The target is ribosomal RNA small subunit methyltransferase G from Anaerofustis.

Target sequence: MDLREYLKAGLKKSGIEIEDNKAEKLLKFMEIVLRENKKFNLTAITDEKEFIEKHIIDSAIAVKYIKNEGKLIDIGSGAGMPGIIIKILNDDMDILLLDSLNKRVNYLNETIKELELNNIEAIHARAEELSHDKDYRESFDYVTARAVAKLNVLTEYTTPFIKSGGKFIALKGSRGNEELEESKNAIGSLSCKLLDTHKINLPYSNAERDIIVIEKIKPTLDRYPRKQAKIKKSPL

Starting nanobody, numbered sequentially along the chain: QVQLQESGGGLVQAGGSLRLSCAASGSISSSDSMGWYRQAPGKQREFVAISRNGIKLYAGSVKGRFTISRDNAKNTVYLQMNSLEPEDTAVYYCNVGVSFKQYWGQGTQVTVSA

The two are predicted to dock like this:
């Protein structure tokens, strides 16, 4: 089974059918990441079929919870997951990729250019600093994070970016629901509510994922987000 | 303005099939969203399937059983529903999204008996 068929079959098992032009752009993105990975440490996953499942399909599932309109910020984009994959699938969205490492931001912007994507850019900033800037605070319809931090910490880094009525889509591994129990105070303190949780399995490995959808119900208090040291030492 | 006319609902036994149709009047491009939502008694309206701009999305509860398709020449979207289960019983609504506006049909009842 060639890589395009493998990608499309896996997406179809996940409730996502795409036309060939989107499939080709997703595979071109993989080609760029694997090429650049030889120079940078963008991902530990270098097998193409594993990349398709664990990065492309894993990220693509988010579009089931995100309309193809409005503004999205992707926190800690890294190699470009999920942000670039969402952009390829939801090409009418305005997307901002945020990363705190300048070399990754440069890589992301070159990748955007090579993929010929419009209305998307990467910027070098810390989330807890940028969300105090009035041009970015509460300016987005969606925020995504596929990240290393626990959900209560992520919620503080992410939700000040979101408009009232907007959504934080958290892409978690198999323990997302356990993290959710620890995050009830953070969600409430950040003027949010839990909308939904989805437990899914990836189509080939059956690896388990938790997708957590959090809604912003009113503006975030000005004291949030706190400085990084406080967030890490005393999570909400 | 967009006007929507659904058809194809009805009563069917579990395991059976139905095909819903929704014809739209007005200016709709192939990149605009056309799809289906459903609402069971006492529940909120939920997403079923959407077709737009080179992508089709399915709710997890219907993937593999339902197929969305569209005839752009007729401005018509279809939902082929196979292997129907009693839990699929609902009013099914056609939805069209054009330039940030949402248009809804009147709904068509689908009832799946055990």
């Amino acid at each position: 089974m060639d890589l395009r068929e493998y990608l499309k079959a896996g997406l179809k098992k996940s409730g996502i059918e795409i036309e060939d032009n989107k499939a080709e752009k997703l595979l071109k993105f993989m080609e760029i990441v694997l090429r650049e990975n030889k120079k940078f440490n963008l991902t530990a996953i270098t097998d193409e079929k594993e990349f398709i499942e664990k990065h492309i399909i894993d990220s693509a599932i988010a579009v089931k919870y995100i309309k193809n309109e409005g503004k999205l910020i992707d926190i800690g984009s890294g190699a470009g997951m999920p942000g670039i994959i969402i952009k390829i699938l939801n090409d009418d969205m305005d997307i901002l990729l945020l990363d705190s490492l300048n070399k990754r931001v440069n890589y992301l912007n070159e990748t955007i250019k090579e993929l010929e994507l419009n209305n998307i850019e990467a910027i070098h900033a810390r989330a807890e600093e940028l969300s105090h800037d009035k041009d970015y605070r509460e300016s987005f319809d969606y925020v995504t994070a596929r990240a290393v931090a626990k959900l209560n910490v992520l919620t503080e880094y992410t939700t000040p970016f979101i408009k009232s009525g907007g959504k934080f889509i958290a892409l978690k591994g198999s323990r997302g629901n356990e993290e959710l129990e620890e995050s009830k105070n953070a969600i409430g303190s950040l003027s949010c509510k839990l909308l939904d949780t989805h437990k899914i399995n990836l189509p080939y490995s059956n690896a388990e994922r938790d997708i957590i959808v959090i809604e912003k119900i009113k503006p975030t208090l000005d004291r949030y987000p706190r400085k990084q040291a406080k967030i890490k030492k005393s999570p909400l | 303005q967009v006007q929507l006319q659904e058809s194809g609902g009805g009563l069917v036994q579990a395991g059976g099939s139905l095909r819903l149709s929704c014809a739209a009047s007005g200016s709709i491009s192939s990149s605009d969203s056309m799809g289906w939502y459903r609402q069971a008694p006492g529940k909120q309206r939920e997403f079923v399937a959407i077709s737009r701009n080179g992508i089709k999305l399915y709710a997890g509860s219907v993937k593999g059983r339902f197929t969305i398709s569209r005839d752009n020449a007729k401005n018509t979207v279809y939902l082929q529903m196979n292997s129907l289960e009693p839990e699929d019983t609902a009013v099914y609504y056609c939805n069209v999204g054009v330039s940030f506006k949402q248009y809804w049909g009147q709904g068509t009842q689908v009832t799946v008996s055990a």

Every structure and every effect on binding that we discuss is a computational prediction, and none is measured.

## Step 1: I55D and L57V

We begin with I55D and L57V in the binder's CDR2, and the variant is predicted to bind far worse. Originally, Ile55 nestles against the target's Ile16, Ile18 and Leu89, and the binder's Leu57 also touches Ile16. Afterward, the model cannot place the binder reliably. Putting a charge into that hydrophobic patch is a plausible cause, though shortening residue 57 may contribute.

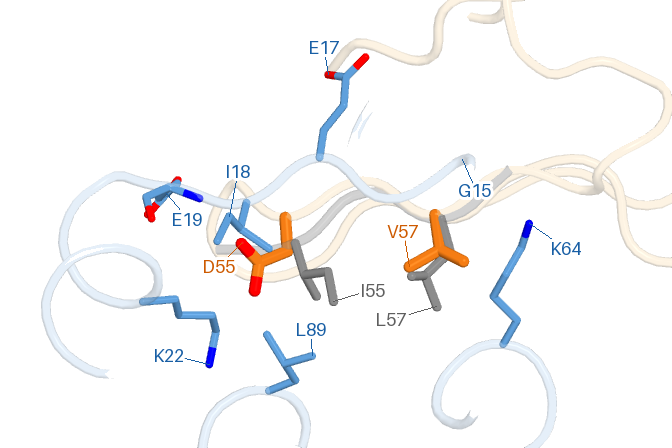
I55D and L57V are laid onto the earlier pose near target Ile18, Lys64 and Leu89, with old side chains gray, new ones orange and target residues blue. Dashes in these pictures mark polar contacts in a single prediction; the text counts only contacts that most of the models share.

## Step 2: Y58L and F100L

Next, Y58L and F100L together come out far behind in the prediction. The binder's Tyr58 lies against target Gly15 and Glu17, and its Phe100, in CDR3, against target Glu69. With two leucines, no convincing complex forms. Either ring could matter.

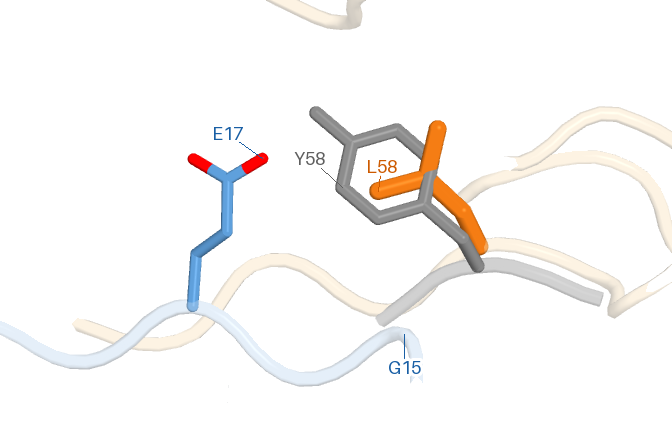
Y58L is shown beside target Gly15 and Glu17.

## Step 3: G54Y

On its own, G54Y is predicted to destabilize the complex severely. The binder's Gly54 makes a backbone-to-backbone hydrogen bond with target Glu19, and with tyrosine the binding arrangement becomes uncertain. Perhaps such a close approach leaves no room for a ring.

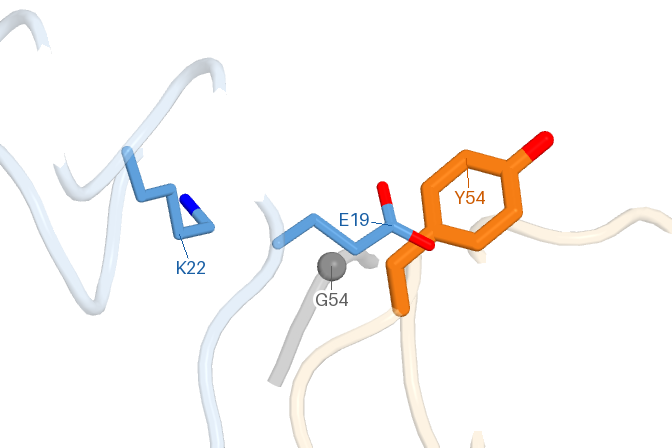
G54Y is overlaid on the earlier pose near target Glu19 and Lys22.

## Step 4: G54A

What about G54A, which adds just a methyl group? This variant is also much less likely to bind, by the model. Again there is no dependable pose to preserve the bond to target Glu19. We can infer that the site tolerates no side chain, or needs a backbone shape that glycine adopts most easily.

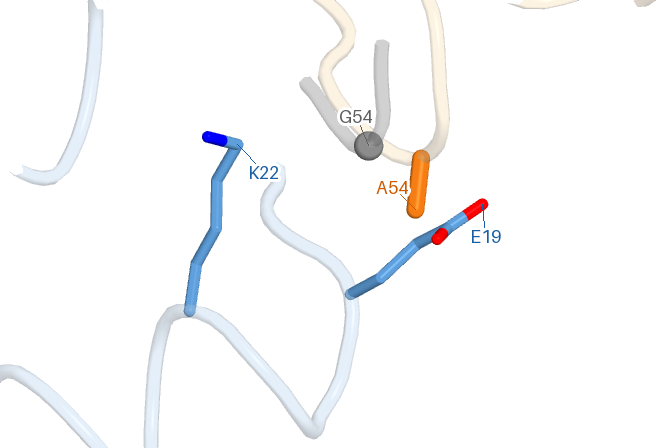
G54A is superimposed on the earlier pose beside target Glu19 and Lys22.

## Step 5: N53S and I55V

The pair N53S and I55V comes out ahead in the prediction, and we carry both forward. The binder's Ser53 keeps asparagine's hydrogen bond to target Asp91 and adds a backbone hydrogen bond to target Lys22. Its Val55 still touches target Ile18 and Leu89, but trades Ile16 for Lys22. Smaller side chains of similar chemistry may let the loop settle better, although we cannot credit either mutation alone.

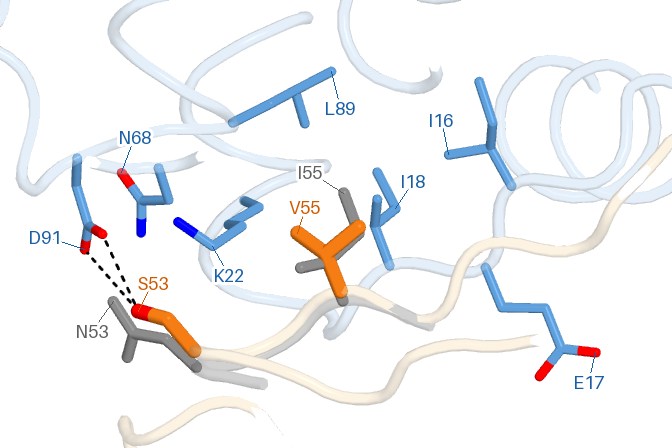
N53S and I55V appear with target Ile16, Ile18, Lys22, Leu89 and Asp91.

## Step 6: Y58W

With Y58W, the nanobody is predicted to bind worse than the best design so far. Tryptophan retains tyrosine's contacts and also reaches target Lys12 and Ile16, while the binder's framework Lys63 loses touch with target Gly15. The larger ring may disturb its neighbors, so extra contact need not mean a better fit.

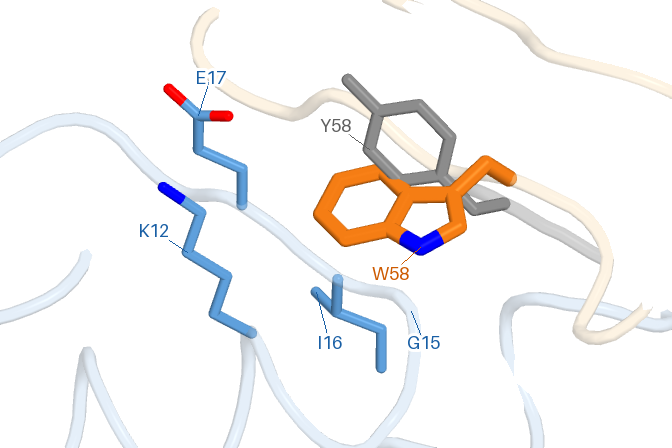
Y58W sits among target Lys12, Gly15, Ile16 and Glu17.

## Step 7: S53Y and G54Y

Combining S53Y with G54Y puts the design far behind in the prediction. The small residues they replace hydrogen-bond to target Lys22, Asp91 and Glu19, whereas the variant finds no clear seat. Losing glycine could be enough, given the earlier steps, so we learn little about position 53.

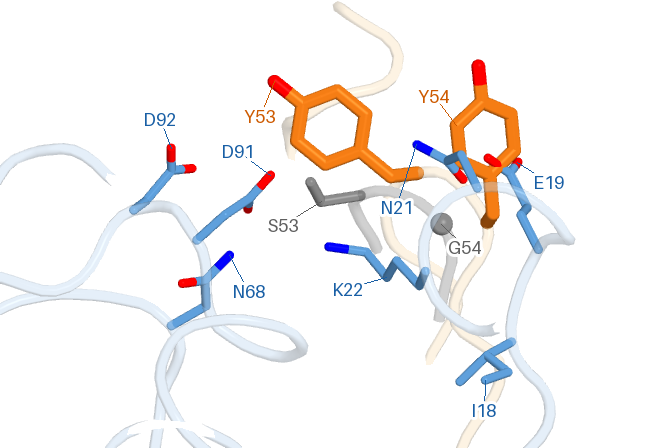
S53Y and G54Y are laid onto the earlier pose near target Glu19, Lys22 and Asp91.

## Step 8: R52N and L57N

By the model, R52N with L57N makes binding much less likely. The binder's Arg52 hydrogen-bonds to target Asn90 and the backbones of Val63 and Ile66, while its Leu57 rests against target Ile16, Val63 and Lys64. The variant has no reliable placement. Asparagine may be too short for the first role and too polar for the second.

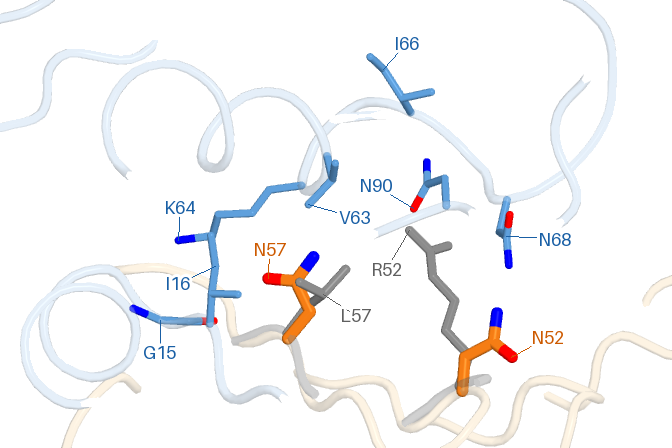
R52N and L57N are overlaid on the earlier pose near target Ile16, Val63, Ile66 and Asn90.

## Step 9: G97Y and F100R

In CDR3, G97Y and F100R are predicted to stabilize the complex greatly, and both join the best design so far. Where the binder's Gly97 has no lasting contact, tyrosine leans on target Lys67 and Glu69 and hydrogen-bonds to the latter. Its Arg100 keeps phenylalanine's contact with target Glu69, adding a backbone hydrogen bond to it and salt bridges with Glu69 and Asp141.

Engaging this acidic patch seems to outweigh any repulsion from the target's nearby Lys163. How the two mutations share the gain is unknown.

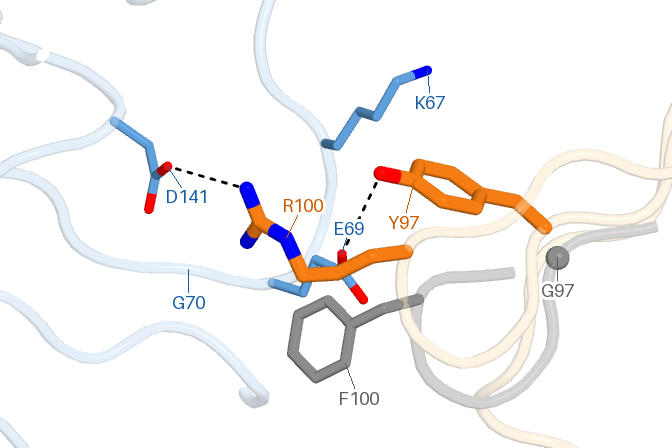
G97Y and F100R are shown with target Lys67, Glu69, Gly70 and Asp141.

## Step 10: R52T and R100G

Now we apply R52T and R100G, and predicted binding is far worse. The binder's Thr52 only grazes target Asn68, and its Gly100 hardly meets target Glu69. The arginines' hydrogen bonds and salt bridges are gone, probably in part because the replacements lack their reach.

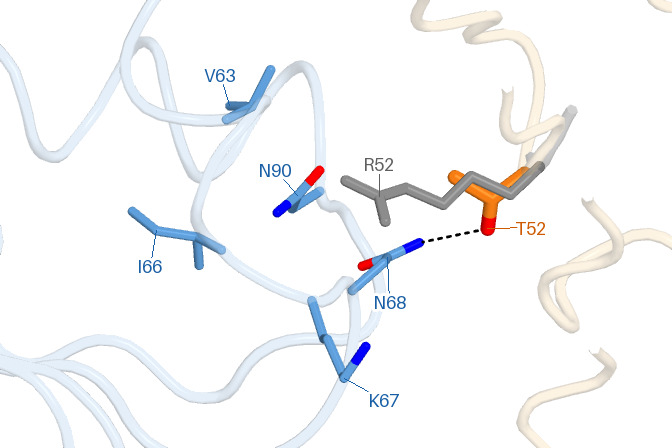
R52T appears near target Val63, Ile66, Asn68 and Asn90.

## Step 11: R52W

The single mutation R52W is predicted to bind better, so we keep it. Tryptophan gives up arginine's hydrogen bonds to the target backbone at Val63 and Ile66. It lies against target Val63, Asn68 and Asn90, retains the bond to Asn90 and adds one to the backbone of Leu89. The binder's Ser31 and Ser53 also gain hydrogen bonds to target Asn68.

In exchange, binder Leu57 loses contact with target Val63, and binder Tyr58 loses its packing against target Gly15 and its bond to Lys64. A broad ring that can donate a hydrogen bond apparently repays those losses.

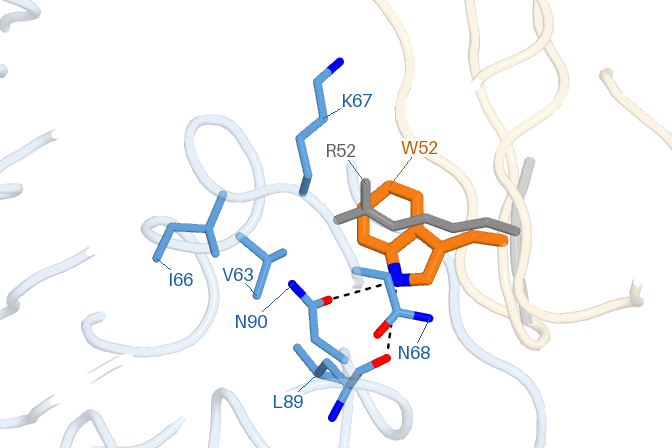
R52W is shown among target Val63, Asn68, Leu89 and Asn90.

## Step 12: S31H and Y58H

The variant with S31H and Y58H comes out behind in the prediction. In CDR1, His31 keeps the backbone bond to target Asn68 and switches serine's hydrogen bond from target Asp92 to Asp91, while still touching Asp92. The binder's His58 keeps its backbone bond but no longer lies against target Glu17, which may be the cost.

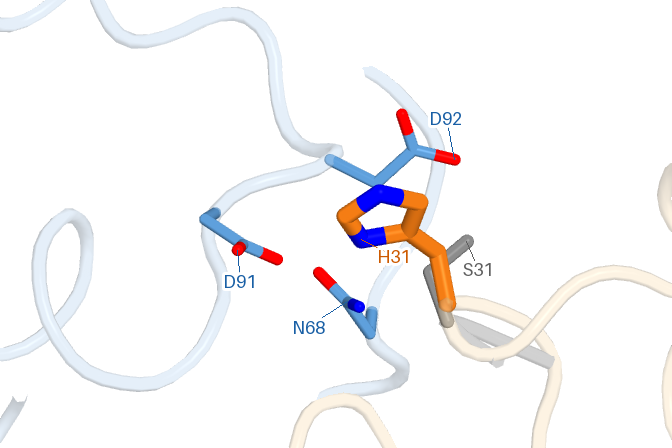
S31H appears beside target Asn68, Asp91 and Asp92.

## Step 13: L57I and Y58K

Together, L57I and Y58K are predicted to destabilize the complex. Isoleucine touches target Ile16 and Lys64, just as leucine does. Lysine replaces ring packing against target Glu17 with a salt bridge, and binder Ser53 loses its backbone bond to target Lys22. The new charge pair may not make up for those losses.

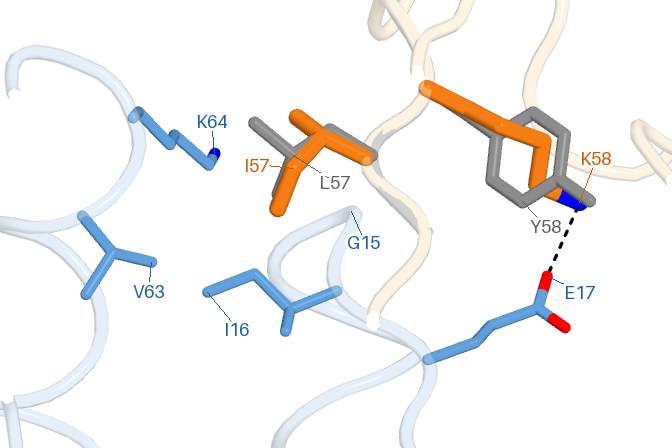
L57I and Y58K are shown with target Gly15, Ile16, Glu17 and Lys64.

## Step 14: S53Y and L57W

With S53Y and L57W, binding becomes far less likely, by the model. Before, binder Ser53 hydrogen-bonds to target Lys22, Asn68 and Asp91, and binder Leu57 fits against target Ile16 and Lys64. After, no trustworthy pose emerges, which suggests crowding at one or both sites.

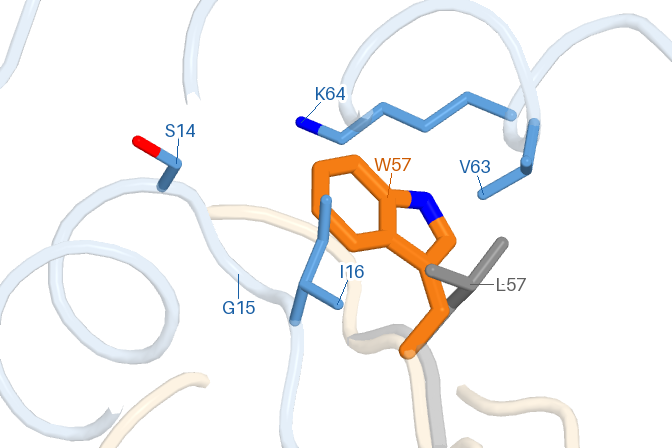
L57W is superimposed on the earlier pose near target Ile16, Val63 and Lys64.

## Step 15: V55I and S99N

Pairing V55I with S99N gives a design predicted to bind worse. Binder residue 99 only brushes target Glu69 either way. The restored isoleucine lacks valine's contact with target Ile18, and the binder's Ser31 and Trp52 lose hydrogen bonds to target Asn68 and Leu89, respectively. The tryptophan also stops packing against target Asn90. The extra bulk may nudge the loop, though S99N could contribute.

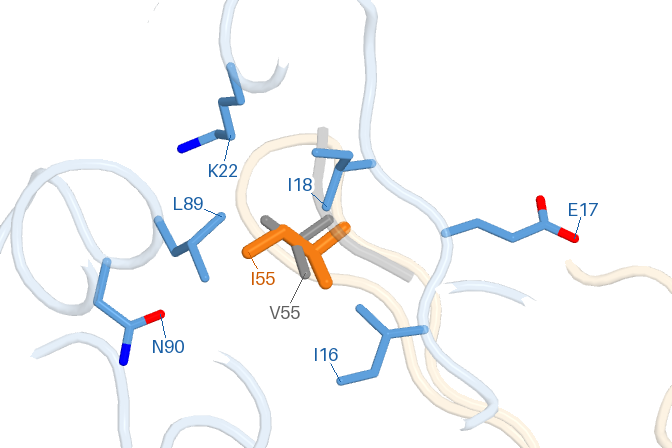
V55I sits near target Ile18, Lys22, Leu89 and Asn90.

## Step 16: Y58E and S99E

The mutations Y58E and S99E leave the design far behind in the prediction, without a well-defined complex. The residues they replace lie beside target Glu17 and Glu69, respectively. Repulsion between like charges is a reasonable explanation, along with the loss of the tyrosine ring.

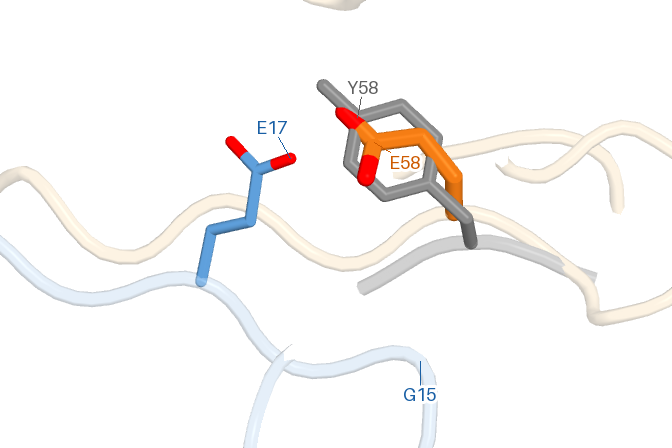
Y58E is laid onto the earlier pose beside target Gly15 and Glu17.

## What this target wants

The best design overall comes from step 11. It carries R52W, N53S, I55V, G97Y and F100R, and is predicted to bind far better than the start, with a confidently modelled interface.

Final sequence: QVQLQESGGGLVQAGGSLRLSCAASGSISSSDSMGWYRQAPGKQREFVAISWSGVKLYAGSVKGRFTISRDNAKNTVYLQMNSLEPEDTAVYYCNVYVSRKQYWGQGTQVTVSA

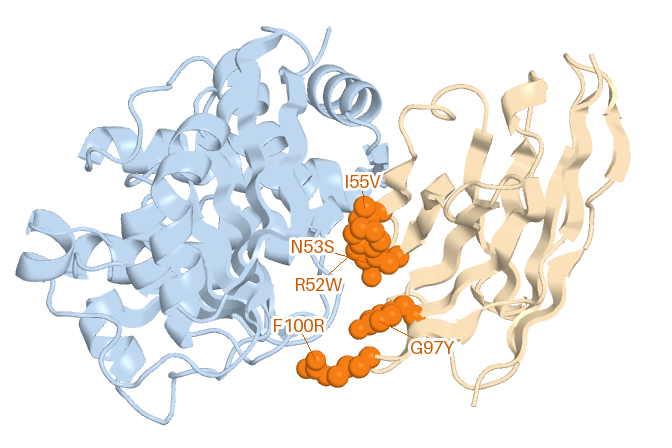
The whole final complex shows the target in pale blue, the binder in pale orange and the side chains that differ from the start as orange spheres.

The predictions favor a CDR2 whose backbone pairs with the target's, with binder Gly54, Lys56 and Tyr58 bonding to target Glu19, Glu17 and Gly15. Along that stretch, they prefer tryptophan at 52, a small polar residue at 53, glycine at 54, modest hydrophobic side chains at 55 and 57, and tyrosine at 58. In CDR3, they favor Tyr97 and Arg100 together, facing the target's acidic Glu69 and Asp141. The binder's Ser31 and Lys63 add supporting hydrogen bonds.

The predictions argue against even a methyl group at binder position 54, and against a larger ring at 58. Paired mutations also warn, less specifically, against bulk at 53 and 57, polar residues at 55 and 57, short residues at 52 and 100, and negative charges beside the target's glutamates.